User: A tryptophan on one helix of my target, an L,D-transpeptidase from Acidithiobacillaceae, marks the site where a 63-residue minibinder is modelled.

The target is: MMFGFTVARASTYLLPSAGDNMVGAIQSVTARHEDTLSDIARQYDLGYDQITAANPRVDPWLPGEGTRIVLPTEYVLPDAPRQGIVINLAAMRLFYYPPAQAGQPSEVITYPIGVGREGWGTPLGKTRISVKIANPSWTPPESIRKEHAENGDPLPAVVPAGPDNPLGQFALRLALPGYLIHGTNKPWGVGMRVSHGCIRLYPEDIAALFAKVPAGTPVLIVNQPWLLGHDNGHDYLQIFSQTSEAPAAQTQEAFTAWLTQHLPPGKAIDSRIAQGWLKAANGIPEPL

The starting binder is: MKFKDYPKMKRVKYKGEDRKALIFPFPEDLVIRAVVRDLDGNILADENILLKDADKVFEIIES

A model of the two together, with the target as the first chain:
């Protein structure tokens, strides 16, 4: 019997029983002298914004030898059918539910993702994987080619497959025109909102997903910044930050309304505490 | 020298200000992400700057 917790990187979890919707556990590690938060995030299958939100007082470039780093490796599953791929843009995570196999426990596989910046959000709703492409070439849009040329760094009309290709080594084309789930040549961008709407995975994660996901797999894209978690009779609230042009007071009012609608009748949460969790938005499930 | 050519992270200064930012260039996306922290580590700003505007917004910190 182990008396302590070992820190582990995991992408595959047993699907929780009916009534429960949480996987993983909060972990921690001690930073080494040479570590950045980007390095640690990748090691534990976290995006940049996930690890920095959980460690707001740590310098992401120079955490420092001996600094304890919180690993937000506990996930409330999206409020969605457990089938195919579900992308929660707010959490910047992708969830894959492999088809059930007789005599085998059901699983969920999850990866952090990079997503579109404000004004370039991925359209919500249902789609599917249309085509799987190994070693894709990239045809940059004219606007990108023009800006690169204006900066003295012209791009070719087609960027060949290889280490300089921003799509990385694998792409899953969505039936939604112009949208891909793909790798990256800049892995530090996973967990950031910087793209034109395509979904980016770490190179190792897109390779693993590509090997598992058949063409035709349904894909559901949601934006769920506030999630109620349930685990063995205990309830949690998980909150992610939002990029929004809306005033903060409007977001606070929407959150209060959402919380009132989703809590059981008669249950109350101190509004100051709940607003504090909304402000922190650290991706760590808070017990209710 | 171009901001787009920096490695994954770089400290820069905003032009005409004492504020510094940690930047992350994404030239294929036409943006640079810039994060400003105070001395206590609090995030004061977190924004995407268009690549074409980088030379107007930032200057290099010589070290």
């Amino acid at each position: 019997m182990m008396f302590g917790f070992t820190v582990a990187r995991a992408s595959t979890y047993l699907l929780p029983s009916a009534g429960d919707n949480m996987v993983g556990a909060i972990q921690s590690v001690t930073a080494r002298h040479e570590d950045t938060l980007s390095d640690i995030a990748r090691q534990y299958d976290l995006g940049y914004d996930q690890i920095t939100a959980a460690n707001p007082r740590v310098d992401p470039w120079l955490p420092g030898e001996g600094t304890r780093i919180v690993l937000p490796t506990e996930y409330v599953l999206p409020d969605a059918p457990r089938q195919g791929i579900v992308i929660n843009l707010a959490a910047m995570r992708l969830f894959y539910y492999p088809p059930a196999q007789a005599g085998q426990p059901s699983e969920v596989i999850t990866y952090p993702i990079g997503v579109g910046r404000e004004g370039w959000g991925t359209p919500l709703g249902k789609t599917r994987i249309s085509v799987k492409i190994a070693n894709p070439s990239w045809t940059p849009p004219e606007s990108i080619r023009k800006e690169h040329a204006e900066n003295g760094d012209p791009l070719p009309a087609v960027v060949p497959a290889g280490p300089d290709n921003p799509l990385g080594q694998f792409a899953l084309r969505l039936a939604l025109p112009g949208y891909l789930i793909h790798g990256t040549n800049k892995p530090w961008g996973v967990g950031m909102r910087v793209s034109h709407g395509c979904i980016r995975l770490y190179p190792e994660d897109i390779a693993a997903l590509f090997a598992k996901v058949p063409a035709g797999t349904p894909v559901l894209i949601v934006n769920q910044p506030w999630l109620l978690g349930h685990d063995n009779g205990h309830d949690y609230l998980q909150i992610f930050s939002q990029t929004s042009e809306a005033p903060a007071a409007q977001t606070q009012e929407a959150f209060t309304a959402w919380l009132t609608q989703h809590l059981p009748p008669g249950k109350a949460i101190d509004s100051r505490i709940a607003q504090g969790w909304l402000k922190a938005a650290n991706g760590i499930p808070e017990p209710l | 020298m171009k901001f787009k050519d920096y490695p994954k992270m770089k400290r820069v200064k905003y032009k005409g200000e004492d504020r510094k930012a940690l930047i992350f260039p994404f030239p294929e996306d036409l943006v640079i992400r810039a994060v400003v922290r105070d001395l206590d580590g609090n995030i004061l700003a977190d924004e995407n700057i268009l690549l074409k505007d980088a030379d107007k917004v930032f200057e290099i910190i010589e070290s």

How should I read the results of changing it?

Model: Every structure and binding outcome here is a computational estimate, and none has been measured. Each candidate is compared with the parent, the best design so far.

User: Binder Arg37, on the third strand, hydrogen-bonds to the backbone of target Pro56 and rests against Pro60. Which direction does affinity move with Arg37Gln?

Model: Upward, in the prediction, and this becomes the parent. Gln37 hydrogen-bonds to target Asp59. The whole binder also shifts, bringing its Val31, Arg33 and Val35 against target Val194, Tyr48 and Pro60 while losing some other contacts, so the gain may come from the new seating.

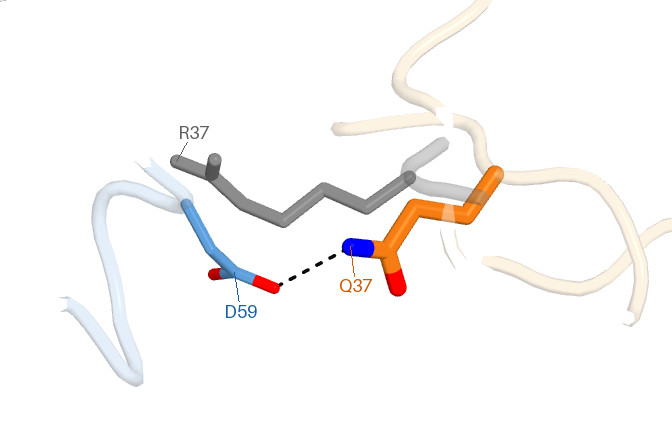
Arg37Gln, with the old binder laid onto the new pose, the old side chain gray, the new one orange and target Asp59 blue. These views use one predicted model apiece and draw its polar contacts as dashes; the discussion ignores those that don't recur across predictions.

User: Binder Phe24, on the second strand, touches target Trp61, while binder Arg33, on the third, lies against target Tyr48 and Met192 and forms a salt bridge with Asp49. So if I introduce Phe24Gly and Arg33Tyr, does binding go down?

Model: Yes, predicted binding drops sharply, and the parent stays. The binder can no longer be placed reliably. Losing either the ring or the charge pair could be responsible.

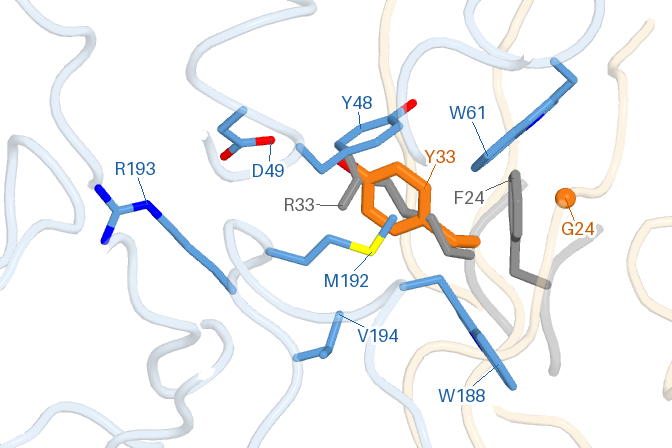
Phe24Gly and Arg33Tyr, with target residues including Tyr48, Asp49, Trp61 and Met192.

User: Binder Lys8, on the first strand, leans on target Trp188. What's the binding outcome of Lys8Ala?

Model: No meaningful shift is predicted, so Lys8 stays. Alanine makes no lasting contact, which suggests that the lysine's touch contributes little.

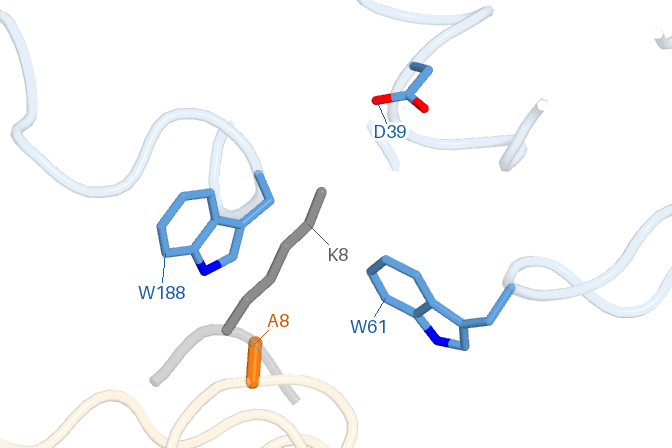
Lys8Ala, with target Asp39, Trp61 and Trp188.

User: Back at binder Arg33, with its target partners Tyr48, Met192 and Asp49, which way does affinity move with Arg33Lys?

Model: Nowhere much, as computed, and the parent stands. Lysine keeps those contacts and adds target Val194, though binder Asp46 now sits near the like-charged target Asp49. Either long, positive side chain seems to serve.

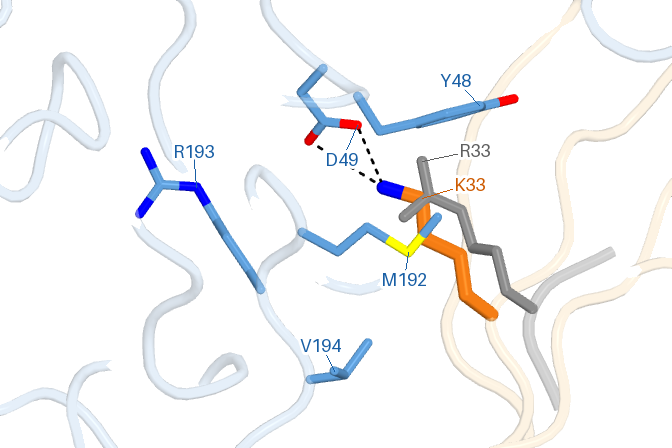
Arg33Lys, with target Tyr48, Asp49, Met192, Arg193 and Val194.

User: If I introduce Phe24Tyr, where the binder's ring meets target Trp61, does binding go down?

Model: No, it is predicted to hold steady, and Phe24 remains. Tyrosine only grazes target Trp188, so that particular contact with Trp61 looks dispensable.

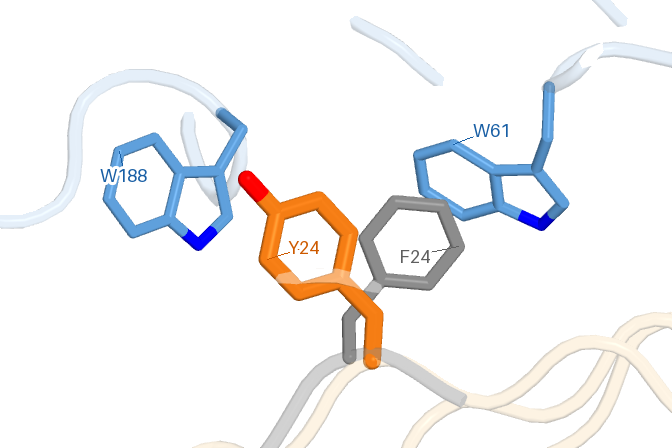
Phe24Tyr, with target Trp61 and Trp188.

User: What's the outcome of Lys8His, again replacing the binder lysine beside target Trp188?

Model: No real change in modelled binding, and it isn't carried forward. Like alanine, histidine finds no consistent partner. Binder Phe26 also loses touch with target Val194, at no apparent cost.

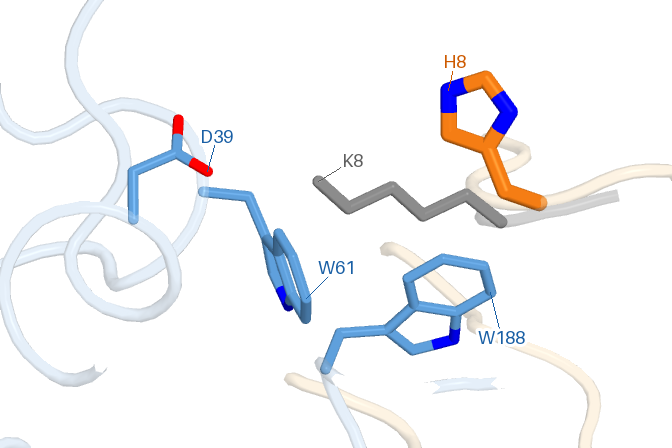
Lys8His, with target Asp39, Trp61 and Trp188.

User: Binder Phe26, on the second strand, nestles among target Lys186, Trp188, Gly189, Met192 and Val194. Which direction does affinity move with Phe26Tyr?

Model: Downward, by prediction, so Phe26 stays. Tyrosine gains a hydrogen bond to the backbone of target Trp188 but loses Lys186 and Val194. This largely nonpolar pocket probably accommodates the hydroxyl only at the expense of the ring's fit.

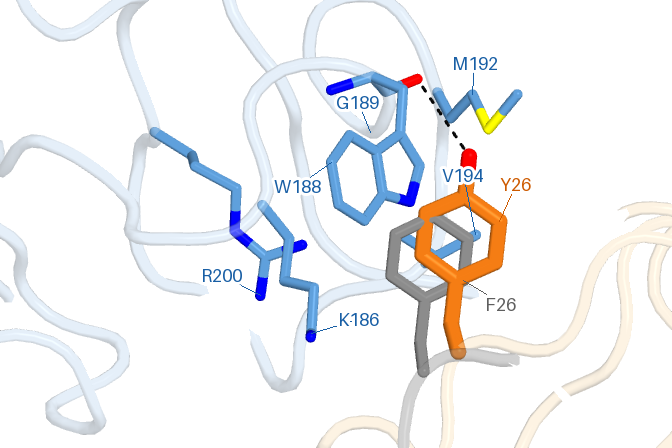
Phe26Tyr, with target residues including Lys186, Trp188, Met192 and Val194.

User: Binder Arg19, on the second strand, has no stable contact with the target. So if I introduce Arg19Tyr, does binding go down?

Model: No, predicted binding goes up greatly, making this the parent. Tyr19 has no regular partner either. Elsewhere, binder Tyr6 and Pro7 settle on target Trp188 and binder Leu22 on target Pro60, while a few contacts lapse, including binder Phe26 with target Lys186. The effect seems indirect, and the contacts don't show how it arises.

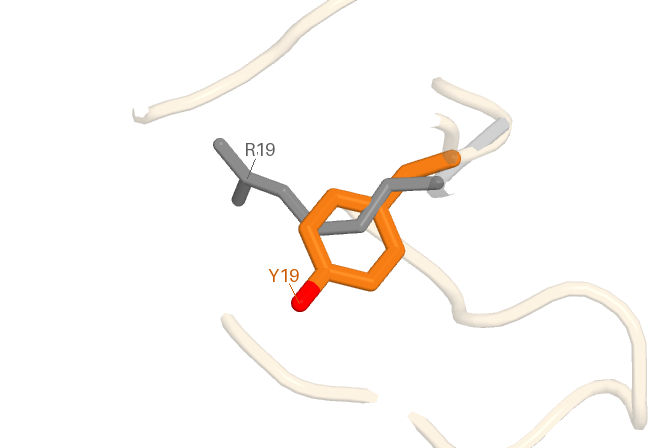
Arg19Tyr, with no target residue close enough to draw.

User: What's the binding outcome of Arg33Gly, removing the binder side chain that meets target Tyr48, Asp49 and Met192?

Model: A large predicted reduction, so the parent is unchanged. No dependable binding arrangement emerges. Since lysine is tolerated, length and positive charge probably matter, though glycine may also loosen the strand.

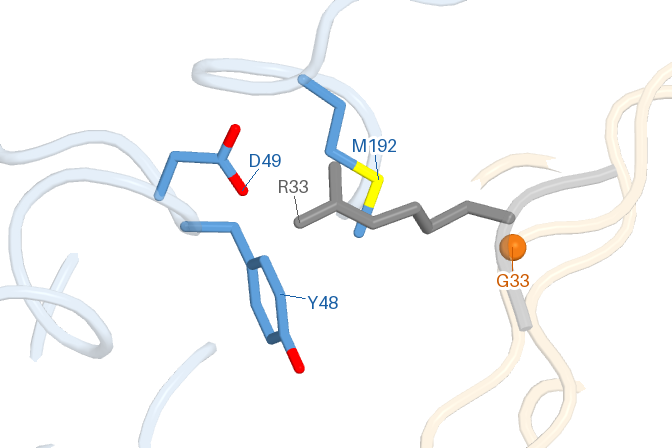
Arg33Gly, with target Tyr48, Asp49 and Met192.

User: Binder Pro25, on the second strand, rests on target Trp188 and hydrogen-bonds to it through the backbone. Where does affinity go with Pro25Tyr?

Model: Downward in the model, and Pro25 is retained. Tyrosine merely brushes target Lys186 and Trp188, and the hydrogen bond is gone. Proline's compact, rigid ring may hold the backbone in position for that bond.

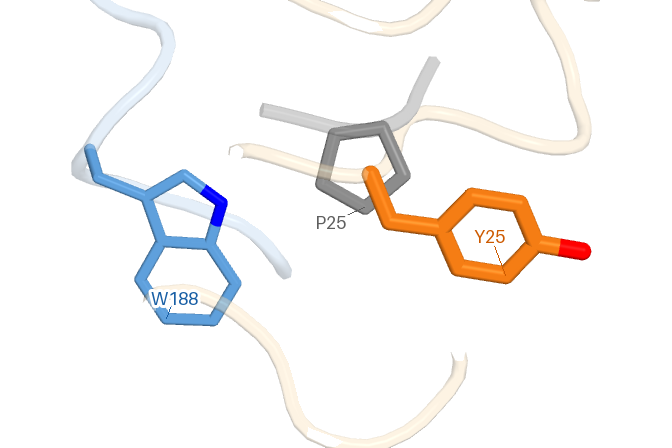
Pro25Tyr, with target Trp188.

User: Binder Gly41, in a loop, just reaches target Asp59. If I introduce Gly41Arg, does binding drop?

Model: No, it is expected to hold steady, and Gly41 stays. Arginine forms a salt bridge with target Asp59 and a hydrogen bond to the backbone of Leu62. The cost of shedding water and immobilizing a flexible side chain may cancel those gains.

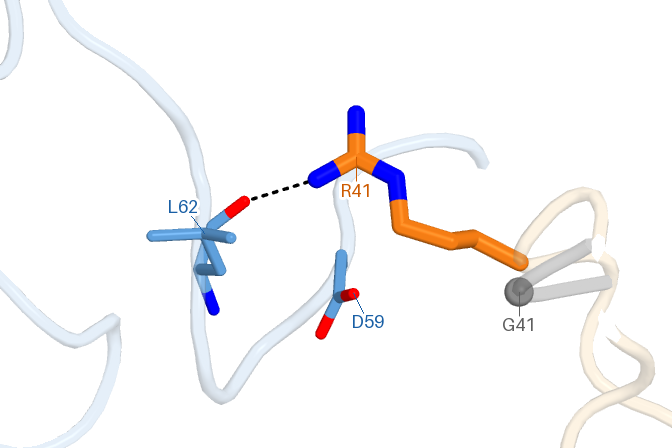
Gly41Arg, with target Asp59 and Leu62.

User: In the binder's loops, Pro7 sits on target Trp188, and Ile43 skims target Pro56, Val58 and Pro60. What's the outcome of Pro7Ala with Ile43Leu?

Model: A reduction in predicted binding, so neither is kept. Ala7 grazes target Trp61, and Leu43 has no persistent contact. Binder Phe3 gains contacts around target Ser38, but binder Pro25 loses target Trp188 and binder Leu22 loses target Pro60. A looser hold on Trp188 is a plausible cause, though neither replacement can be blamed alone.

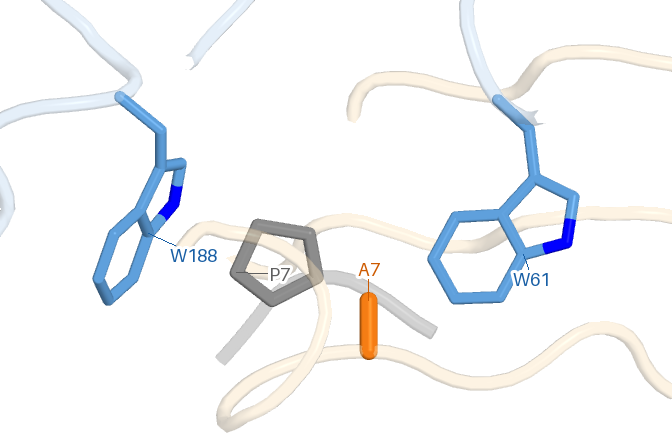
Pro7Ala, with target Trp61 and Trp188.

User: Binder Gln37 hydrogen-bonds to target Asp59. Which direction does affinity move with Gln37Met?

Model: Nowhere; the computed affinity stays put, and so does the parent. Methionine only lightly touches target Asp59 and Pro60. The earlier gain at this position may therefore owe more to removing arginine than to glutamine's hydrogen bond.

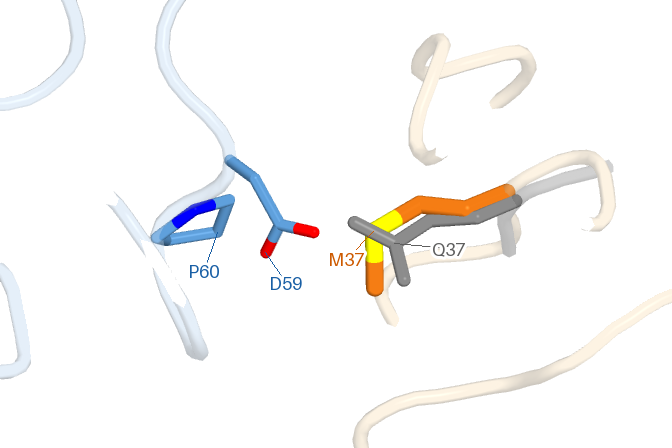
Gln37Met, with target Asp59 and Pro60.

User: On the binder's first strand, Lys8 now brushes target Trp61, and Lys10 has no settled contact. So if I introduce Lys8His and Lys10Tyr, does binding go down?

Model: No, it is predicted to go up, and this candidate becomes the parent. His8 still brushes Trp61 and Tyr10 finds no partner, but binder Phe26 regains target Lys186. Lys8His alone is neutral in an earlier parent, which hints at Tyr10 or the combination, but the contacts don't settle the cause.

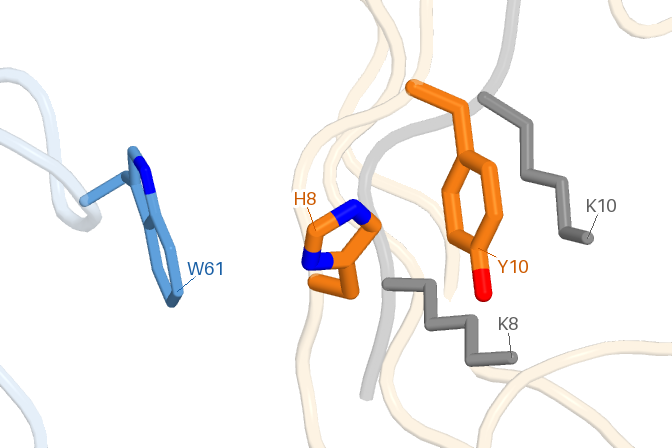
Lys8His and Lys10Tyr, with target Trp61.

User: Binder Tyr6, in a loop, lies against target Trp188. What's the binding outcome of Tyr6Leu?

Model: No meaningful shift in the prediction, so Tyr6 remains. Leucine lies against the same tryptophan, suggesting that nonpolar bulk is enough here.

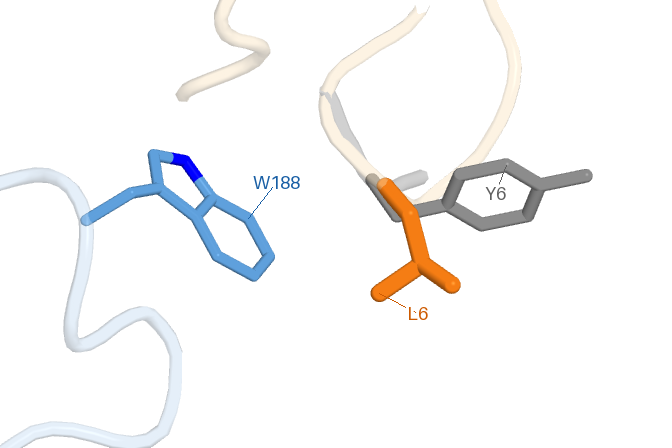
Tyr6Leu, with target Trp188.

User: Binder Val36, on the third strand, makes no sustained target contact. Which way does affinity move with Val36Ile?

Model: It stays put in the model, and Val36 is kept. Isoleucine doesn't engage the target either, and both branched side chains probably suit the strand.

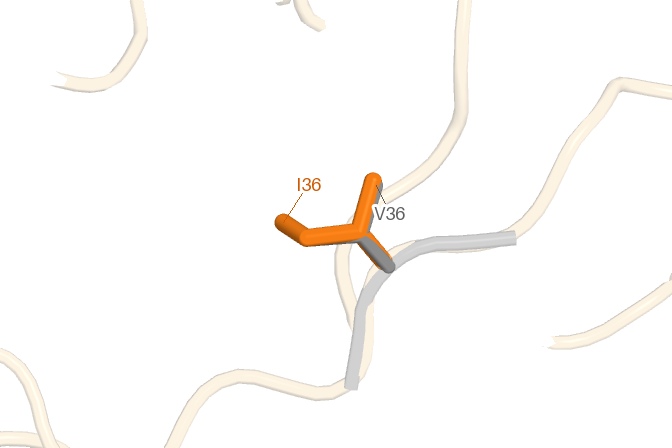
Val36Ile, with no target residue near enough to draw.

User: Binder His8 lightly touches target Trp61. If I introduce His8Phe, does binding go down?

Model: No, predicted binding holds steady, and His8 stays. Phenylalanine touches Trp61 just as lightly, and a new backbone hydrogen bond from binder Pro27 to target His148 brings no evident benefit. Position 8 appears permissive.

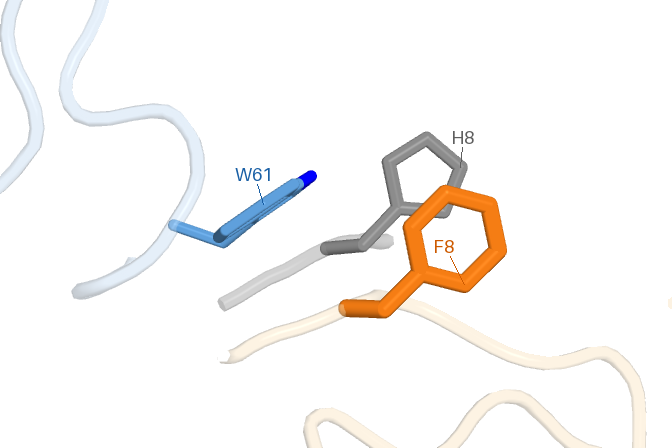
His8Phe, with target Trp61.

User: Which candidate comes out best overall?

Model: The one carrying Arg37Gln, Arg19Tyr, Lys8His and Lys10Tyr. It is predicted to bind far better than the start, with a confidently modelled interface.

Its sequence is: MKFKDYPHMYRVKYKGEDYKALIFPFPEDLVIRAVVQDLDGNILADENILLKDADKVFEIIES

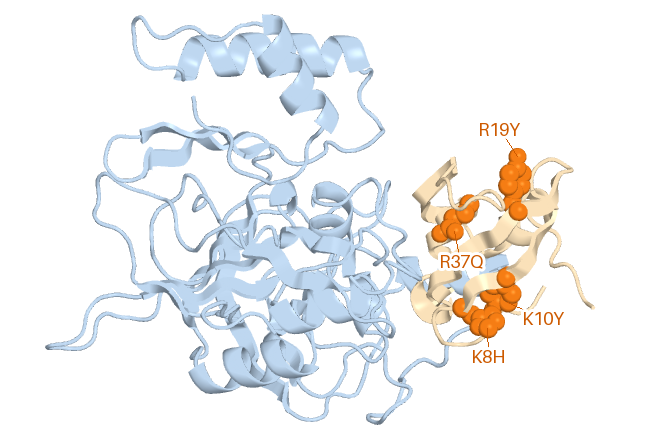
The whole final complex, with the target pale blue, the binder pale orange and the side chains that differ from the start as orange spheres.

User: So what does this target want from a binder?

Model: The predictions favor nonpolar cover around target Trp188, supplied by binder Pro7, Phe24, Pro25, Phe26 and either tyrosine or leucine at position 6. They also favor a long, positive side chain at binder position 33, arginine or lysine, lying across target Tyr48 and Met192 and pairing with Asp49.

In the final model, binder Met9 and Leu22 cover target Trp61, while binder Glu28 and Asp29 form salt bridges with target Lys186 and Arg200, though no candidate tests those positions. Glutamine or methionine suits binder position 37. Away from the interface, the predictions favor Tyr19, as well as Tyr10 together with the peripheral His8, for reasons that remain unclear.

In the binder, they argue against glycine at 33, tyrosine at 25 or 26, and the pairs Phe24Gly with Arg33Tyr and Pro7Ala with Ile43Leu. Extra polar contacts at the rim bring no predicted gain, so the priority is to preserve the close fit around target Trp188 and the charge pair with Asp49.